Scientist: The target is a PTS EIIA type-4 domain-containing protein: MNFILAGHGNIAIEMKKSIEMIAGEYTNLHAITFQLGEGIETLKDKYLKIISQSTEQPFIIITDIFSGSPYNAAAMLAMQNGNIEVISGLSLPLCLALLHIDYSSINLEETFEQLNDMKADFIKSFSQLSKNIAKHEEF

The starting binder is this nanobody: QVQLQESGGGLVQPGGSLRLSCAASGDYLSITFIGWYRQSPGKQRELVATIDSSGDTAHVYSVKGRFTISRENAKNAWYLQMNSLKPEDTGVYYCHALTRRDRESWGQGTQVTVSS

In silico complex, binder last:
Amino acid sequence: MNFILAGHGNIAIEMKKSIEMIAGEYTNLHAITFQLGEGIETLKDKYLKIISQSTEQPFIIITDIFSGSPYNAAAMLAMQNGNIEVISGLSLPLCLALLHIDYSSINLEETFEQLNDMKADFIKSFSQLSKNIAKHEEF
Amino acid sequence: QVQLQESGGGLVQPGGSLRLSCAASGDYLSITFIGWYRQSPGKQRELVATIDSSGDTAHVYSVKGRFTISRENAKNAWYLQMNSLKPEDTGVYYCHALTRRDRESWGQGTQVTVSS
């Protein structure tokens, strides 16, 4: 299974470093940048450059924001190639979970369902876990 | 800022056609990407069709050959032509825009109902 991390600025590059700090080096883990002044076309070209270098066809593209440019560029490719899956919500827990799936036993479109109950562990609230209602500052 | 207004939804029989419109106001010349999303009852919002600033389009497999996204020459409106409509196409259809800074705007949605 091949992975491409994508997000605004350098977030995907730094995420790759963080993943490798915890889990060791991965030859099939790639990261691309999205800089100010770039667009959907630039992102598609970056994805295709990586995809064209692999003899393996299955790719999971992990993007930061649902409906942002990294997601939409990846989705345009996935609409035309059934060997590309796209998952938004780039985070260290998500990436580590996806890296540990046994892909030999599933179809690519089953990837998100393999996360199952682990999705509930990606985001937690101190106040919710403690059953105490605390004041919560909103952004 | 960009504001989006959808129109053209309605009730149609299976096999019928509808043309959705997305009209932009405000800073619409900054739009670099338009997507049509739909939300079927009890489901999450899903991408249906896209058009980028170069005019490249993409459509999800379930609507390929039936739906066509296009842009008006004046660059302030986009369309989704929906042909051969099926009951599973029922849902709220949203226009989504991205600008150069990846700021997003959503329309309020237009209801499409395919029922005999």

With each chain numbered sequentially, not by an antibody scheme, how does it sit?

Colleague: Its CDR3 lies against target loops, with Asp102 reaching the target's His8, Phe34 and Ser69. The binder's Phe33, CDR2 and nearby framework cover a helical target surface that includes Ile40, Asn72, Met76 and Met79, while its Asp52 and Asp56 form salt bridges to the target's Lys44. All structures and binding effects here are computed predictions, not measurements.

Scientist: What comes of giving the binder tyrosine in place of Phe33 and isoleucine in place of Thr50?

Colleague: That candidate performs about level with the start in silico, so neither change is kept. Tyr33 still meets the target's Ile40 and Asn72, gaining a hydrogen bond to Asn72 but losing Met76. Ile50 rests against the target's Asn72, Met76 and Met79, where threonine only grazes the methionines.

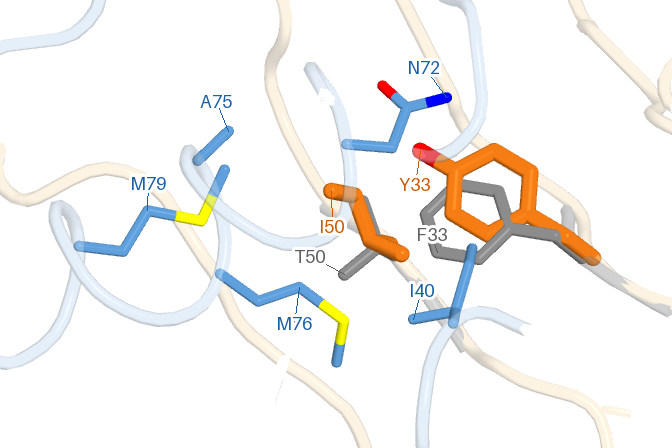
Tyrosine replaces Phe33 and isoleucine replaces Thr50 near the target's Ile40, Asn72, Met76 and Met79, with old side chains gray, new ones orange and target residues blue. The close-ups each come from a single predicted structure, whose polar contacts are dashed; the text follows the consensus of the predictions, so the two can differ.

Scientist: And glutamate in place of Leu98, with serine in place of Glu104?

Colleague: The pair underperforms in silico. In CDR3, Glu98 trades leucine's packing against the target's Ser69 for a hydrogen bond, and Ser104 loses glutamate's bond to the target's Ser67. The binder's His96 gains a bond to that serine's backbone, but its Asp102 stops packing against Ser69. Either change could be responsible.

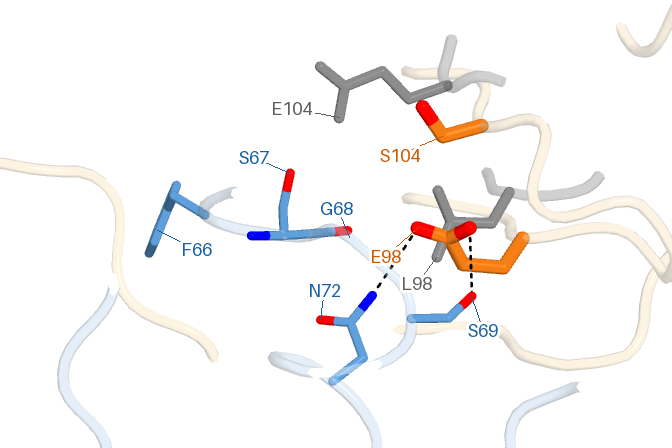
Glutamate replaces Leu98 and serine replaces Glu104 near the target's Ser67, Gly68 and Ser69.

Scientist: What about methionine in place of Thr50 and leucine in place of Glu104?

Colleague: Expected affinity hardly moves, and the start remains the incumbent. Met50 spreads across the target's Asn72, Ala75, Met76 and Met79. However, Leu104 cannot keep the hydrogen bond to the target's Ser67, which the binder's His96 picks up, and its Tyr37 loses the bond to Asn72. Gains and losses may cancel.

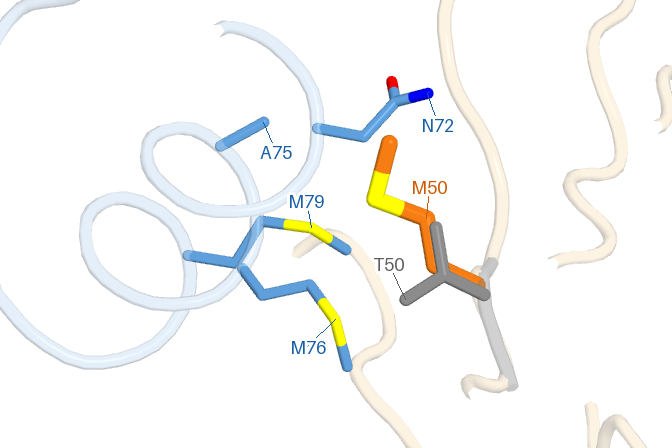
Methionine replaces Thr50 beside the target's Asn72, Ala75, Met76 and Met79.

Scientist: How does tyrosine in place of Phe33 fare alone?

Colleague: It underperforms by a wide margin in silico. Phenylalanine lies against the target's Ile40, Asn72 and Met76, whereas this candidate cannot be placed reliably. Since the same tyrosine is tolerated alongside Ile50, the added hydroxyl seems acceptable only with support from nearby packing.

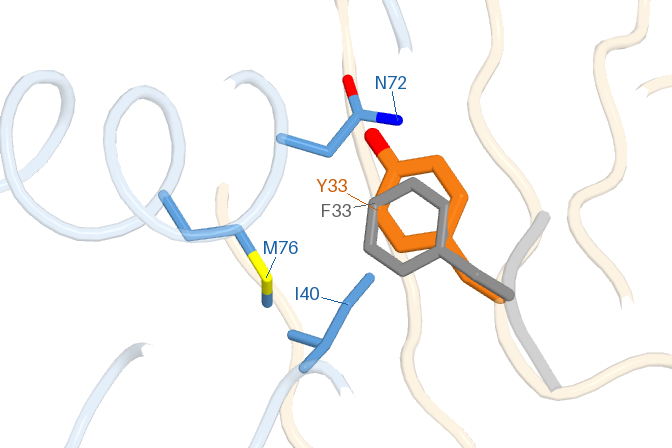
Tyrosine replaces Phe33, shown with the target's Ile40, Asn72 and Met76.

Scientist: Suppose we put tyrosine in place of Asp52 and glutamate in place of Asp102?

Colleague: That is expected to reduce affinity greatly, and no dependable binding arrangement emerges. Tyrosine removes a charge that pairs with the target's Lys44. Glutamate keeps its charge but is longer, which might upset the hydrogen bonds to the target's His8 and Ser69. The two effects cannot be separated.

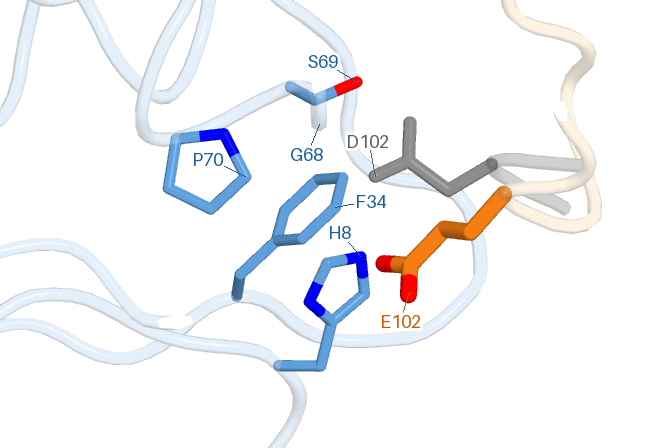
Glutamate replaces Asp102, laid onto the incumbent's pose near the target's His8, Phe34 and Ser69.

Scientist: And aspartate in place of Thr99?

Colleague: This candidate outperforms the start in silico and becomes the incumbent. Neither side chain at this CDR3 position holds a lasting contact with the target, and the binder's Phe33 loses touch with the target's Met76. The contacts do not explain the gain.

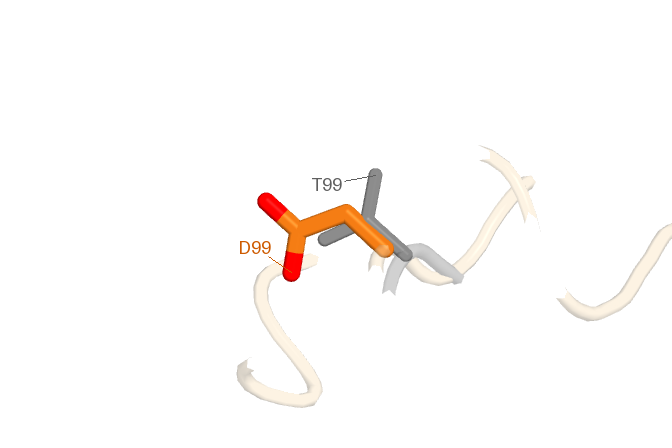
Aspartate replaces Thr99, with no target residue close enough to draw.

Scientist: Building on that, what about histidine in place of Phe33 and glutamate in place of Asp56?

Colleague: It roughly matches the incumbent in silico and is not adopted. His33 covers the target's Ile40 and Asn72 as phenylalanine does. Glu56 preserves the salt bridge to the target's Lys44 and also reaches Met76. Keeping a ring and an acid plausibly preserves both roles.

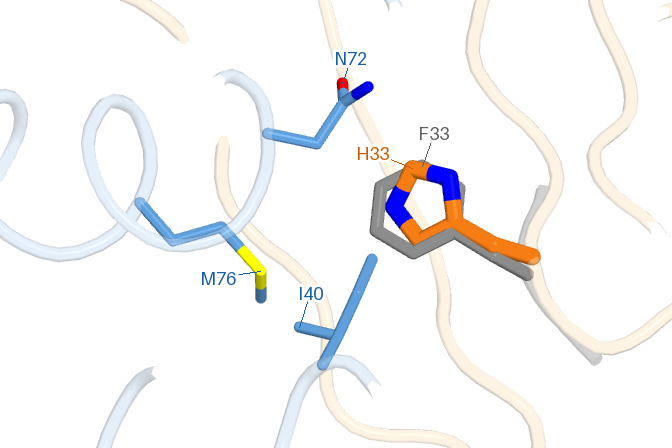
Histidine replaces Phe33 near the target's Ile40, Asn72 and Met76.

Scientist: What does methionine in place of Arg101 do?

Colleague: It is expected to reduce affinity. Methionine settles against the target's Leu36, which arginine only brushes. Over in CDR2, though, Ser53 loses a hydrogen bond that it makes to the target's Glu41 in the incumbent, and the binder's Asp56 comes close to that same acid. Those costs may outweigh the hydrophobic contact.

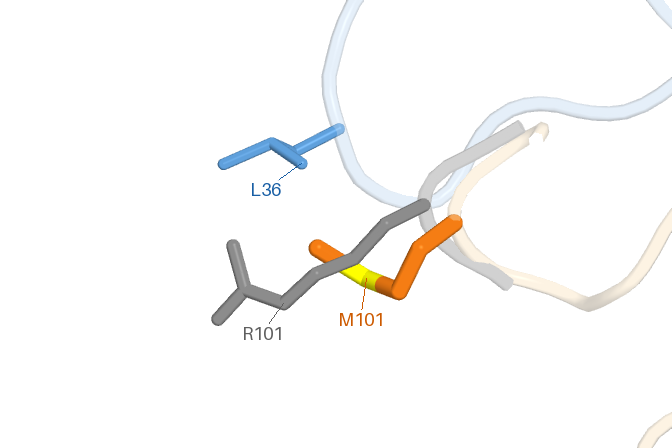
Methionine replaces Arg101 beside the target's Leu36.

Scientist: How about tyrosine in place of Thr32, with glutamate in place of Leu98?

Colleague: The candidate underperforms severely in silico, with no trustworthy pose to inspect. Thr32 in CDR1 has no stable target contact to lose, while Leu98 lies against the target's Gly68 and Ser69. Both candidates with Glu98 fall behind, suggesting that a charge suits this spot poorly, though neither isolates it.

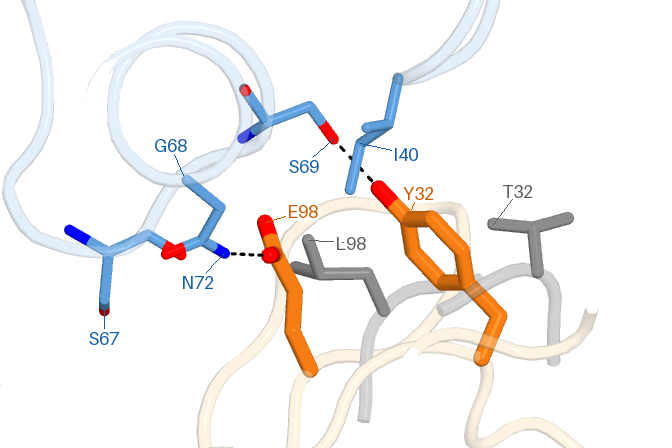
Glutamate replaces Leu98 and tyrosine replaces Thr32, shown with the target's Ile40, Gly68 and Ser69.

Scientist: And tyrosine in place of Asp102?

Colleague: This single change is expected to reduce affinity sharply. Aspartate fits against the target's His8, Phe34 and Ser69, hydrogen bonding to His8 and to both the side chain and backbone of Ser69. With tyrosine, the binder's placement becomes uncertain. A bulky neutral ring probably cannot reproduce that compact network.

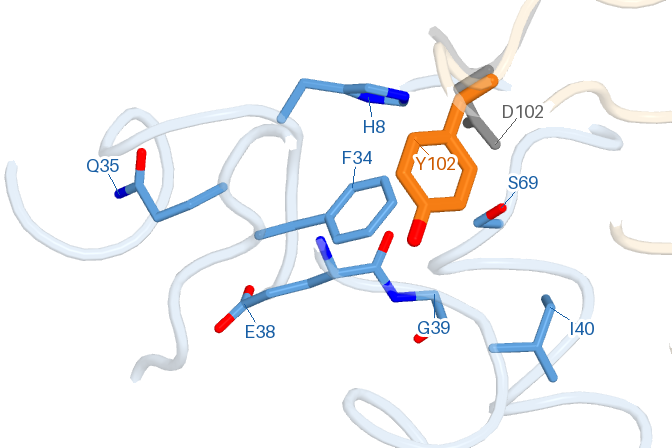
Tyrosine replaces Asp102, laid onto the incumbent's pose near the target's His8, Phe34 and Ser69.

Scientist: What happens with phenylalanine in place of Ala58?

Colleague: It underperforms the incumbent in silico. Alanine touches the target's Met76, and the ring adds Met79. Yet the binder's Asp52 and Asp56 both lose their salt bridges to the target's Lys44, and its Ser53 loses the bond to Glu41. The extra bulk seems to shift CDR2 away from its polar partners.

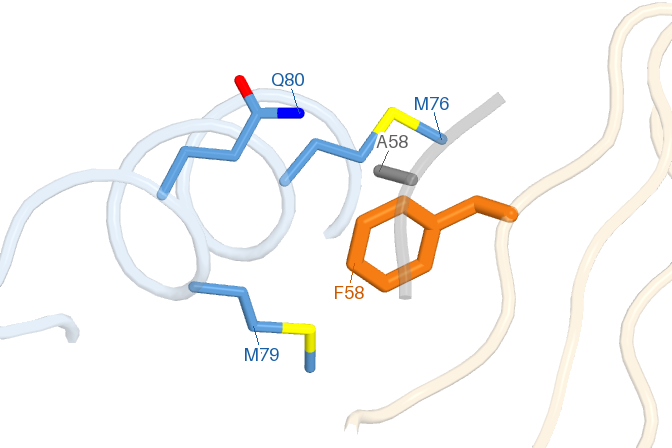
Phenylalanine replaces Ala58 near the target's Met76, Met79 and Gln80.

Scientist: What of methionine in place of Asp52 and alanine in place of Asp102?

Colleague: Together they are expected to reduce affinity greatly, and the complex has no convincing pose. Methionine cannot form a salt bridge with the target's Lys44, nor can alanine's side chain hydrogen bond to its His8 or Ser69. Either loss could account for the result.

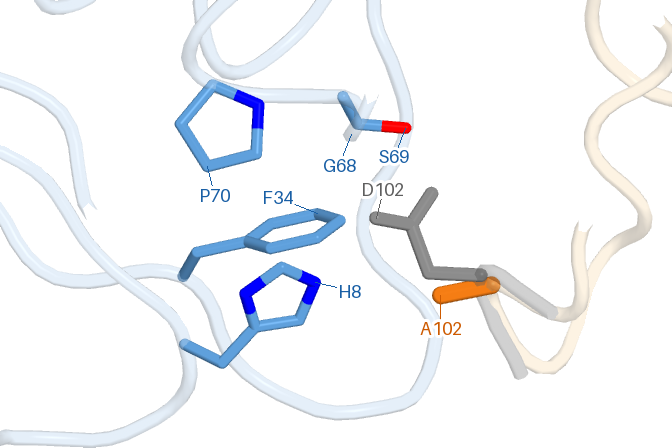
Alanine replaces Asp102, laid onto the incumbent's pose near the target's His8, Phe34 and Ser69.

Scientist: And isoleucine in place of Thr57, with asparagine in place of Leu98?

Colleague: That pair outperforms in silico, and both changes join Asp99 in the incumbent. Where leucine leans on the target's Gly68 and Ser69, Asn98 hydrogen bonds to its Asn72 and Ser67 backbone. The binder's His96 also gains a bond to that backbone. Ile57 merely skims the target's Gln80, much as threonine does. A neutral amide that can donate and accept bonds looks well suited here, but its contribution is not isolated.

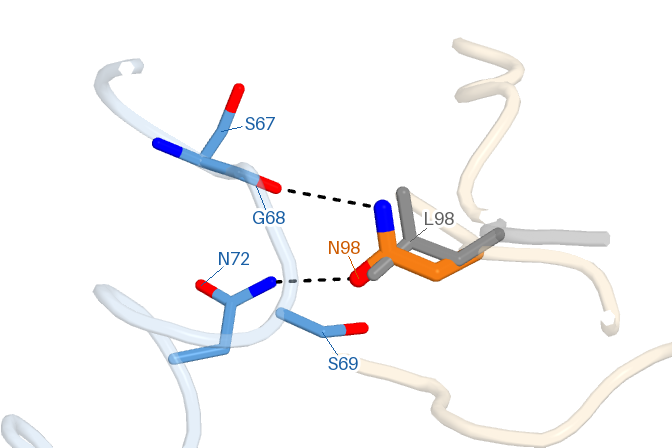
Asparagine replaces Leu98 beside the target's Ser67, Gly68, Ser69 and Asn72.

Scientist: What about asparagine in place of Asp52 and glycine in place of Arg100?

Colleague: In silico, this candidate underperforms. Asn52 turns a like-charge encounter with the target's Glu41 into a hydrogen bond, but gives up packing against Ile40 and Met76 and the salt bridge to Lys44. The binder's Asp56 loses its bridge too. Position 100 scarcely reaches the target either way. The lost charge pairing may matter, although glycine could also loosen CDR3.

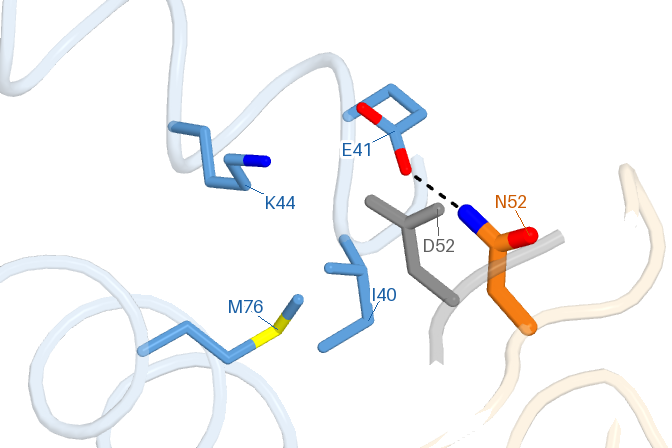
Asparagine replaces Asp52 near the target's Ile40, Glu41, Lys44 and Met76.

Scientist: How do leucine in place of Ile57 and valine in place of His59 compare?

Colleague: They are expected to enhance affinity, and this candidate becomes the incumbent. Before and after, these CDR2 positions only graze the target's Gln80 and Met79, respectively. The binder's Thr50 now rests on the target's Met76, while its Asp56 loses the bridge to Lys44. CDR2 may sit a little differently, but the contacts offer no clear explanation.

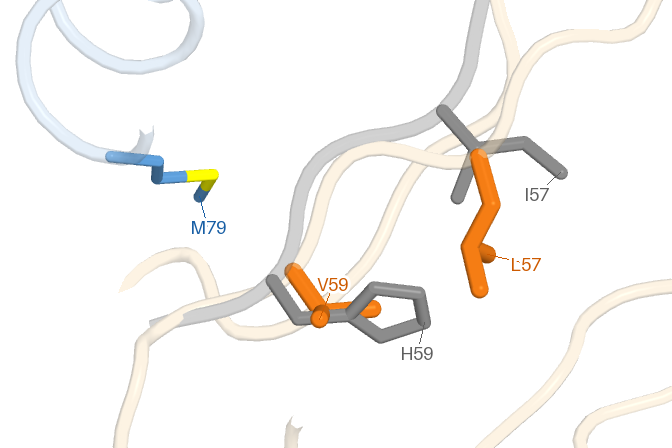
Leucine replaces Ile57 and valine replaces His59 near the target's Met79.

Scientist: And phenylalanine in place of Thr32, with threonine in place of His96?

Colleague: The pair underperforms heavily in silico. Phe32 lies against the target's Gly39, where threonine only brushes Ile40. Thr96 loses histidine's packing and hydrogen bonding at the target's Ser67, along with its bond to Asn72, and the binder's Asn98 also lets go of Asn72. Damage to this network is a likely cause, though the ring at 32 may contribute.

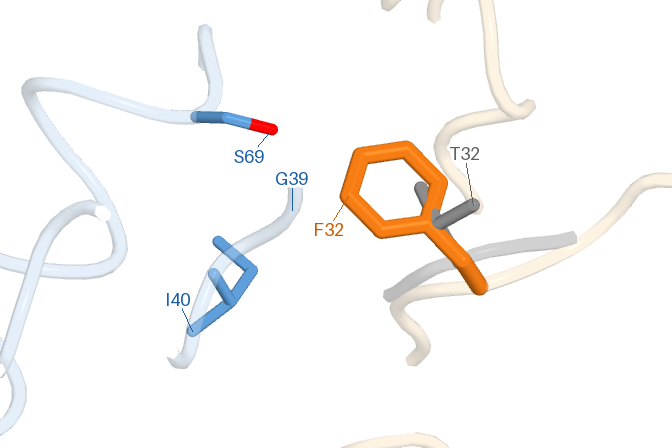
Phenylalanine replaces Thr32 near the target's Gly39, Ile40 and Ser69.

Scientist: What about serine in place of Phe33 and tyrosine in place of Asp52?

Colleague: Those changes are expected to reduce affinity steeply, and no reliable pose shows their new contacts. They remove the ring covering the target's Ile40 and Asn72 and the acid paired with its Lys44. Both losses could plausibly unsettle the interface.

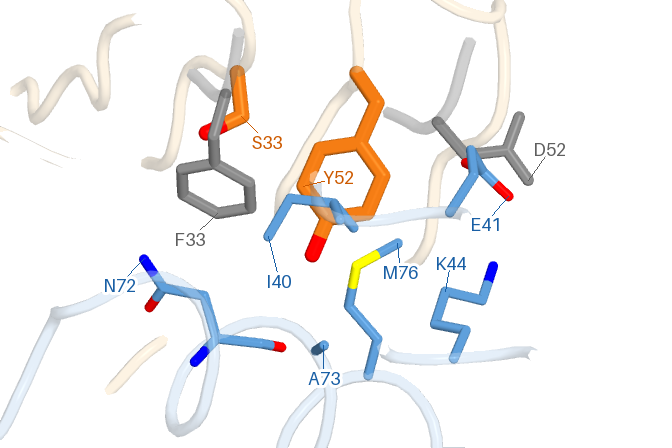
Tyrosine replaces Asp52 and serine replaces Phe33, laid onto the incumbent's pose near the target's Ile40, Glu41, Lys44 and Asn72.

Scientist: Which design comes out best overall?

Colleague: The one carrying Leu57, Val59, Asn98 and Asp99: QVQLQESGGGLVQPGGSLRLSCAASGDYLSITFIGWYRQSPGKQRELVATIDSSGDLAVVYSVKGRFTISRENAKNAWYLQMNSLKPEDTGVYYCHANDRRDRESWGQGTQVTVSS

It far outperforms the start in silico, and its interface is predicted with confidence.

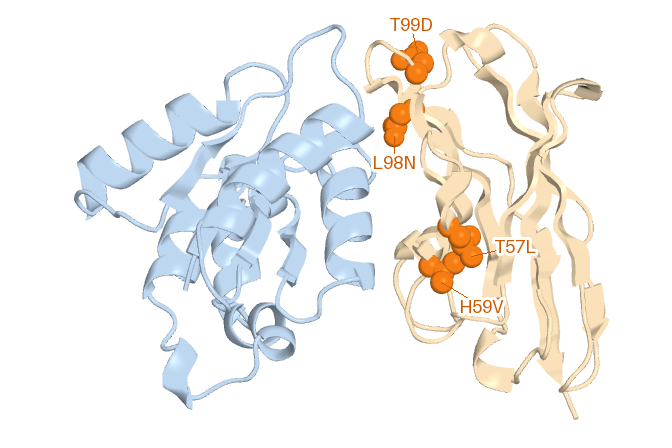
The whole final complex shows the target in pale blue and the binder in pale orange, with side chains that differ from the start as orange spheres.

Scientist: So what does this target want from a binder?

Colleague: The predictions favor a polar CDR3 network: a short acid at 102 for the target's His8 and Ser69, and histidine at 96 with asparagine at 98 for its Ser67 backbone and Asn72. The binder's Tyr37, Glu104 and Trp106 support that patch. On the helical side, they favor phenylalanine at 33 against the target's Ile40 and Asn72, aspartate at 52 for its Lys44, and serine at 53 for its Glu41. The binder's Leu47, Thr50, Ala58 and Val60 cover the target's Met76 and Met79. Leu57, Val59 and Asp99 are favored too, despite little direct contact.

The predictions argue against a large ring at 58 or 102, methionine at 101, and tyrosine alone at 33. Less certainly, because the changes come in pairs, they disfavor glutamate at 98, aromatics at 32, and replacing Asp52 or His96. Added packing tends not to help when it costs existing hydrogen bonds and salt bridges together.